Substitutions in a minibinder against a glutaredoxin-like protein

The starting design was an 88-residue helical minibinder, modelled with its first and fourth helices against a glutaredoxin-like protein from a bony vertebrate. Everything said here about structure and binding comes from computational prediction, not measurement.

Target sequence: PTLFSKDPCPLCDEAKEQLEPLRHRFVLQQVDISLPQNAVWRQRYALDIPVFHLNGRFVMKHRVDLQLLDSLLRDEQGTGGQEDN

Starting binder sequence: SAKDKIEGLLRRVVNLLFRAEEMDKKSPAAKKTRKAIWKIFQRAMRLIRKNFGNKLEKYYAEFRKALKKKDYDAAIDTLILIARIVLA

This is the structural model for those sequences.
Amino acid sequence: PTLFSKDPCPLCDEAKEQLEPLRHRFVLQQVDISLPQNAVWRQRYALDIPVFHLNGRFVMKHRVDLQLLDSLLRDEQGTGGQEDN
Amino acid sequence: SAKDKIEGLLRRVVNLLFRAEEMDKKSPAAKKTRKAIWKIFQRAMRLIRKNFGNKLEKYYAEFRKALKKKDYDAAIDTLILIARIVLA
């Protein structure tokens, strides 16, 4: 997952803490929207941070939904994953 | 829609805050930018009050205080909290 954030960002810090139960299952990449090279991301997400992407797709914003993230991480394992019929 | 208008105004405010952060706080450009920020924020809050009542008045007070102190990070954080509620 990619976390779009800034520094300081108390809401982003809370989100990182909320991710902790699943942190062992992924490497968290961070994009600091305050940096000049990320101006396009800043224009898009400045009001929405923290924003989470998985595999380049938007997942959630502002608050962490661990159930959603858990299910998406399982789907990412999809070549070995099984649908429950 | 009212939600789209509010979003546009809040995005203008947050972008101006990031611009102000790059400026010397005592410069005439920063002062002009802060005046624009306040004017647009008040316009956004008028629409918010029409659609959400006084539920967000604590954030109005927090934003005003942050801007008065030139604490742009606190002002941006306050806008994100407002957006979390209004644009949900």

On the binder's helix 1, L10, R11 and V14 gathered around the target's L47, with R11 also forming a salt bridge to D48, while F18 lay against the target's S34, R42 and A46. On helix 4, I80 and A83 met L47 too, and neighbouring residues reached the target's K6, P8, L11, H62 and R63. Below, substituted residues belong to the binder and the residues they contact belong to the target.

The first mutant carried D77N, on helix 4, where the aspartate had formed a salt bridge with K6. The substitution was predicted to improve binding, and this mutant became the current lead. The asparagine hydrogen-bonded to K6, while the binder's D73 took over the salt bridge. A neutral amide may have suited this spot because another acid was available to pair with the lysine.

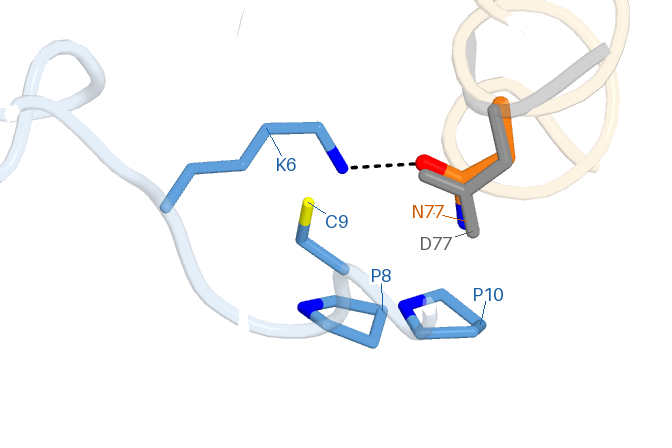
D77N beside target K6, P8, C9 and P10, with the old side chain gray, the new one orange and target residues blue. Dashes in these pictures mark polar contacts in a single prediction; some don't hold up in repeat predictions, and the text doesn't count them.

I85E replaced a helix 4 isoleucine that had no lasting contact with the target. This mutant was predicted to associate more readily than the current lead and took its place. The glutamate formed a salt bridge with R63, although the binder's D73 lost its bridge to K6. An idle hydrophobic side chain had become a charge partner, which plausibly explained the gain.

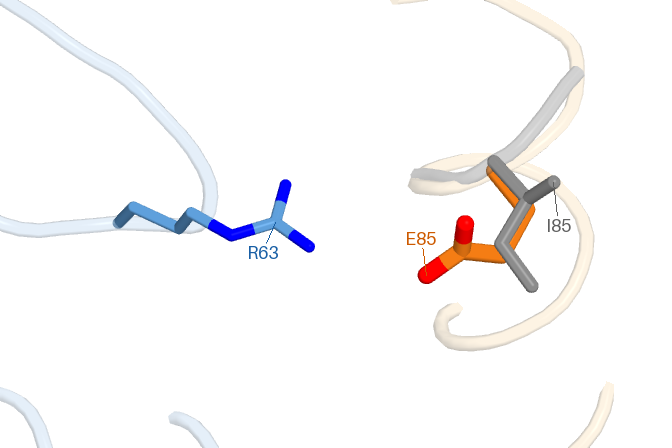
I85E with target R63.

F18V and D73N came together. F18, on helix 1, had rested against R42 and A46, and D73, on helix 4, against P8. Afterwards, predicted affinity was much lower. The binder shifted on the target, with V18 meeting Q43 and N73 only grazing K6. Losing the broad aromatic ring may have unseated helix 1, but the lost acid could also have mattered.

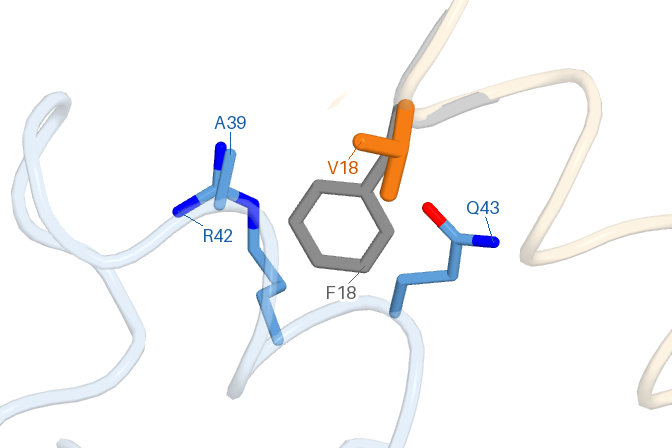
F18V with target A39, R42 and Q43, the old binder laid onto the new pose.

A83T and R84H altered adjacent helix 4 residues. A83 had touched L47, and R84 had lain along L11, H62 and the like-charged R63. The pair was predicted to impair binding severely. T83 still met L47, and H84 hydrogen-bonded to the backbone of I49, but the bridge from the binder's E85 to R63 disappeared. Relieving an apparent charge repulsion seemingly did not offset what was lost.

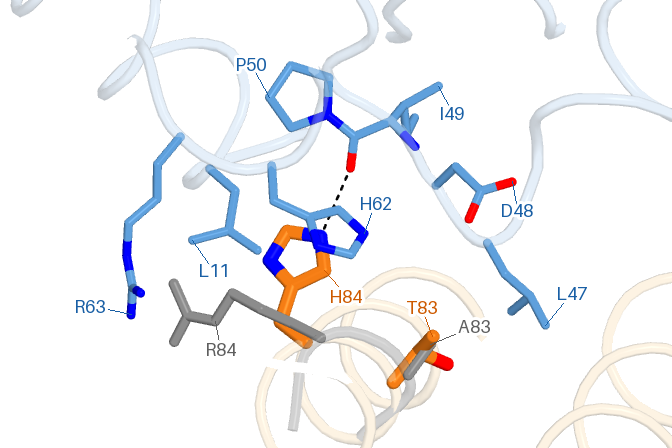
R84H and A83T among target L11, L47, D48, I49, H62 and R63.

The next mutant combined R11A, N77M and R84Y. In the current lead, R11 touched L47 and paired with D48, N77 hydrogen-bonded to K6 and the P8 backbone, and R84 lay beside H62 and R63. The mutant was predicted to associate far less readily. A11 scarcely reached L47, M77 made only packing contacts with C9 and P10, and although Y84 hydrogen-bonded to R63, the binder's E85 lost its bridge. Any of these lost polar interactions could have contributed.

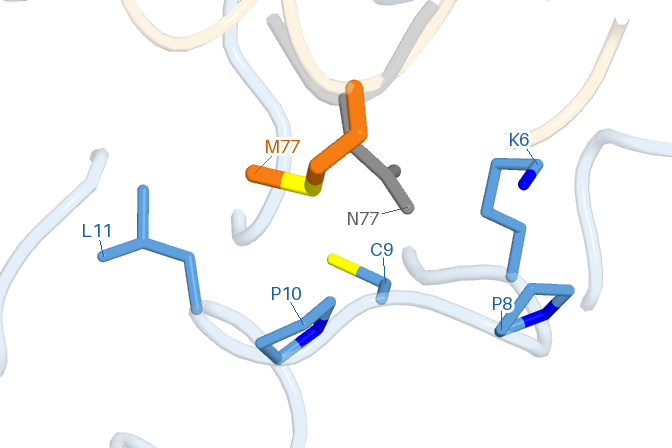
N77M with target K6, P8, C9, P10 and L11.

D73W, N77Q and A83E all fell on helix 4, replacing the aspartate beside P8, the asparagine bonded to K6 and P8, and the alanine against L47. Computed affinity dropped sharply. No reliable pose emerged, so the new contacts could not be read. Every side chain had grown, and an acid facing a leucine is chemically unpromising, but the cause remained uncertain.

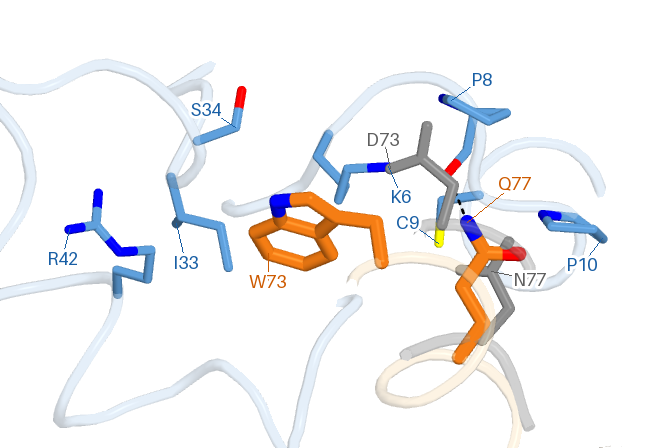
N77Q and D73W with target K6, P8, P10, S34 and R42.

L79K and R84K placed lysines on helix 4, where L79 had only brushed L47 and R84 had contacted L11, H62 and R63. Together they were predicted to weaken binding greatly, and again the binder could not be placed with confidence. Lysine retained the charge at 84 without arginine's flat guanidinium group, while a charge at 79 might have disturbed the binder's own packing.

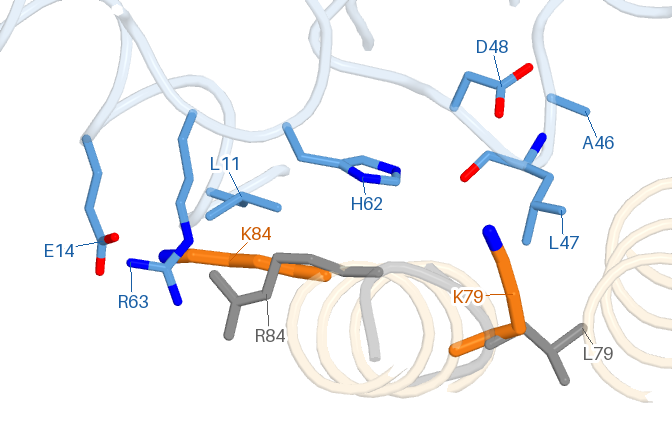
R84K and L79K with target L11, E14, L47, H62 and R63.

V14S changed the helix 1 valine lying against A46 and L47. The variant was modelled as associating less readily than the current lead. Serine kept contact with L47 but lost A46, suggesting that a small polar side chain covered this nonpolar patch less well.

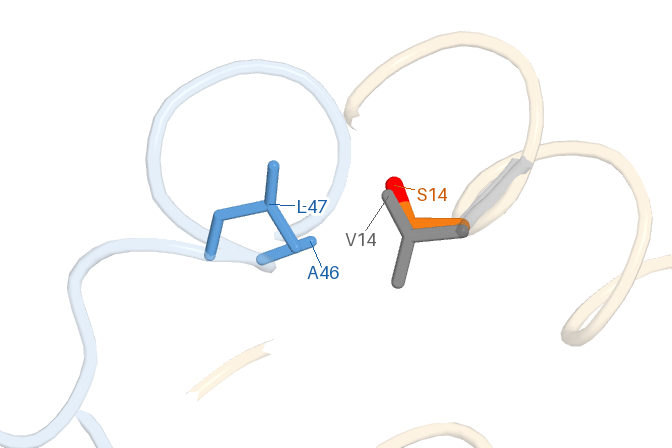
V14S with target A46 and L47.

E7R, R11K and E22L all lay on helix 1. E7 and E22 had only skimmed L47 and R42 respectively, whereas R11 touched L47 and paired with D48. Predicted affinity was about the same, and the current lead was kept. R7 remained marginal and L22 made no lasting contact. K11 gave up the salt bridge but hydrogen-bonded to the backbone of Q43 and R44, which may have compensated.

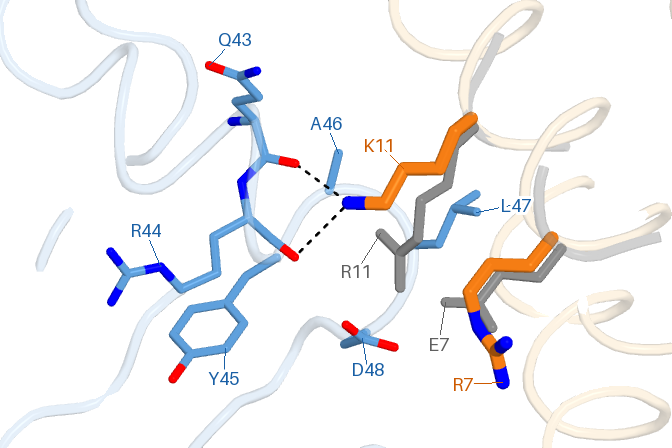
R11K and E7R with target Q43, R44, L47 and D48.

L10M and E85K replaced a helix 1 leucine at the fringe of L47 and the glutamate paired with R63. The substitutions were predicted to impair binding markedly. M10 made fuller contact with L47, but K85 found no stable partner. Reversing the charge beside R63 was the likelier cause, given the earlier benefit of glutamate alone.

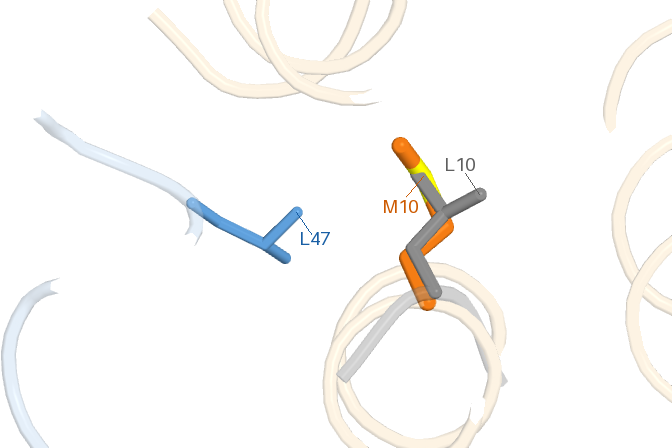
L10M with target L47.

R11K returned alongside N77Q and L81Y. R11 had engaged L47 and D48, N77 had contacted K6, P8 and P10, and L81, on helix 4, had touched L11. This mutant was expected to associate less readily than the current lead. K11 lost the D48 bridge, this time without new backbone bonds, Q77 retained only P10, and Y81 still met L11. The missing polar contacts offered a possible explanation.

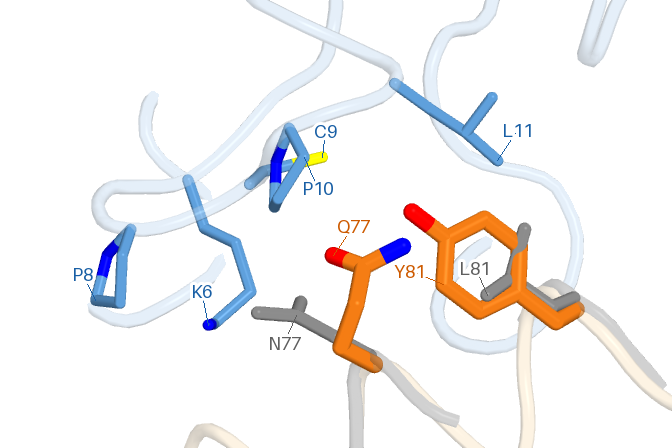
N77Q and L81Y with target K6, P8, P10 and L11.

R84W was tested alone, replacing the arginine that lay along L11, H62 and R63. Afterwards, predicted affinity was far lower. Tryptophan kept H62 and R63 but lost L11, and the E85 bridge from the binder broke, as it had with histidine and tyrosine. Rings at 84 apparently disturbed the arrangement around R63, and the lysine mutant hinted that positive charge alone might not suffice either.

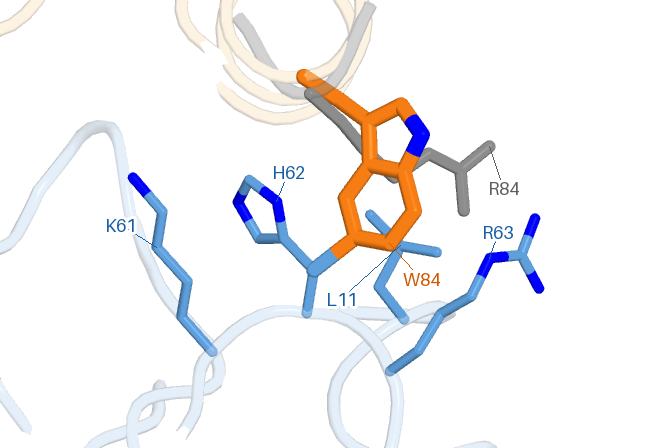
R84W with target L11, K61, H62 and R63.

R64K and I80Q changed a helix 3 arginine with no regular target contact and the helix 4 isoleucine against L47 and I49. They were predicted to improve binding, and the mutant became the current lead. K64 stayed out of contact, while Q80 preserved both nonpolar contacts and hydrogen-bonded to the A46 backbone. The binder's N77 lost its hydrogen bonds, but its D73 and R84 gained salt bridges to the target's K6 and E14. Glutamine, able both to pack and to bond, was the likelier contributor, though it was not tested alone.

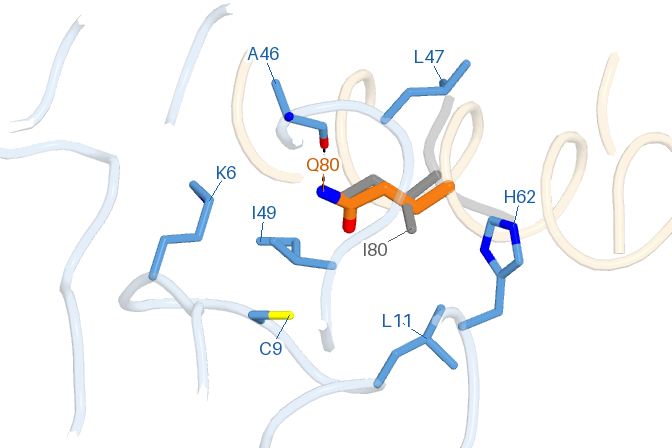
I80Q with target K6, L11, A46, L47, I49 and H62.

V14F and A83V enlarged the valine touching A46 and the alanine touching L47. The variant was predicted to associate much less readily than the current lead. Both new side chains contacted L47, but the binder's L10 lost that leucine, its R11 lost a bond to the R44 backbone, and its F18 lost K6. Extra bulk may have pushed helix 1 out of position.

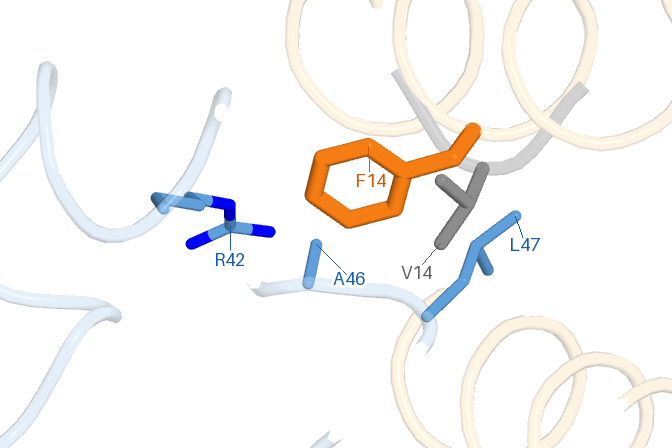
V14F with target R42, A46 and L47.

N15L, V86L and A88S came next. N15, on helix 1, had hardly reached Q43, V86, on helix 4, had no persistent contact, and the terminal A88 touched H62. Computed affinity rose, making this mutant the current lead. L15 lay against R42 and Q43, L86 remained out of contact, and S88 still met H62. Leucine covering the nonpolar stems of those long target side chains was a plausible reason, although the substitutions were not separated.

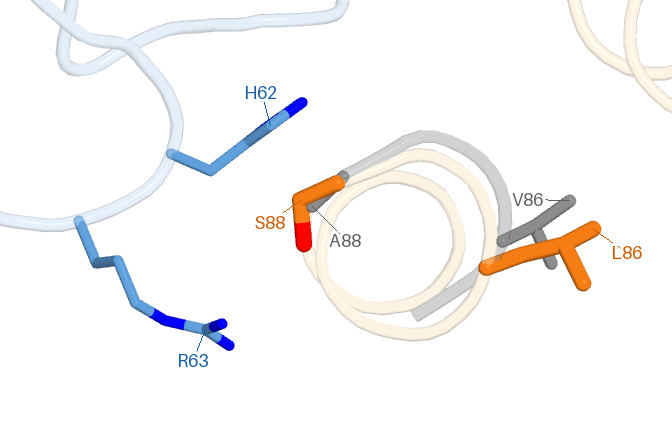
A88S and V86L with target H62 and R63.

L79Q replaced the helix 4 leucine that only grazed L47. It was predicted to impair binding. Glutamine touched L47 just as lightly, so the contacts did not explain the result. As with the earlier lysine, a polar residue here may have supported the binder's fold less well.

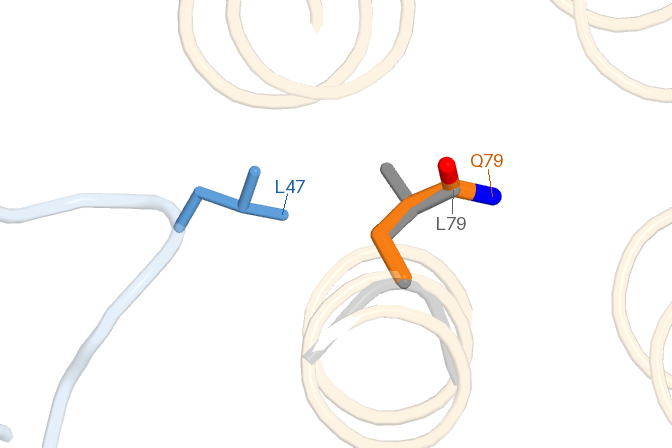
L79Q with target L47.

N77V and A83L changed the asparagine now resting on P10 and the alanine against L47. This mutant was predicted to associate far less readily than the current lead. Each new residue kept the same partner, but the binder's L10 and L15 lost L47 and R42 respectively. Crowding at 83 may have displaced helix 1. Every mutant enlarging this position fared badly, though each carried other changes too.

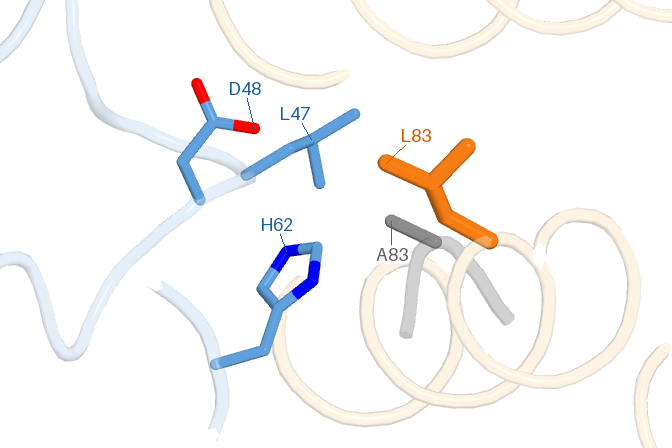
A83L with target L47, D48 and H62.

The best design overall therefore carried D77N, I85E, R64K, I80Q, N15L, V86L and A88S. It had a confidently modelled interface and was predicted to bind far better than the starting design.

Final binder sequence: SAKDKIEGLLRRVVLLLFRAEEMDKKSPAAKKTRKAIWKIFQRAMRLIRKNFGNKLEKYYAEFKKALKKKDYDAAINTLQLIARELLS

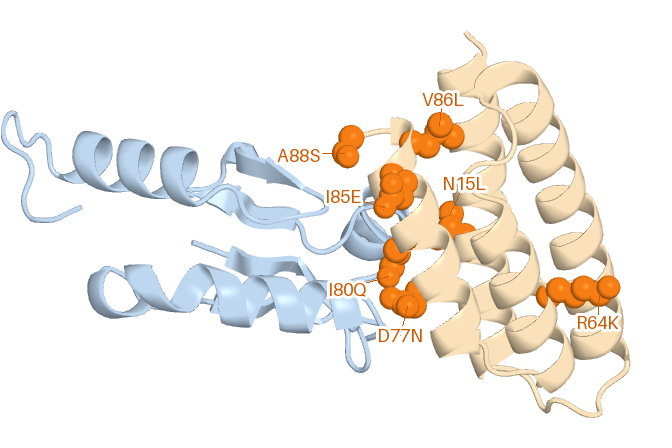
The whole final complex, with the target pale blue, the binder pale orange and side chains that differ from the start as orange spheres.

The predictions favor a snug fit around the target's A46 and L47, with binder L10, a medium-sized hydrophobic residue at 14, a small alanine at 83, and a glutamine at 80 that can also bond to the backbone. Beside this centre, they favor a long basic residue at binder 11 near the target's D48, leucine at 15 over R42 and Q43, and an aromatic at 18 spanning I33, S34, R42 and A46.

Along helix 4, they favor aspartate at 73 for the target's K6, asparagine at 77 near P10, leucine at 81 against L11, and arginine at 84 between E14, H62 and R63. Glutamate at 85 was predicted to help, although its bridge to R63 was not among the final model's contacts. The predictions argue against polar residues at 79, serine at 14 and replacing R84. Less certainly, because these changes came only in combinations, they argue against added bulk at 14 or 83, shrinking F18 and a positive charge at 85.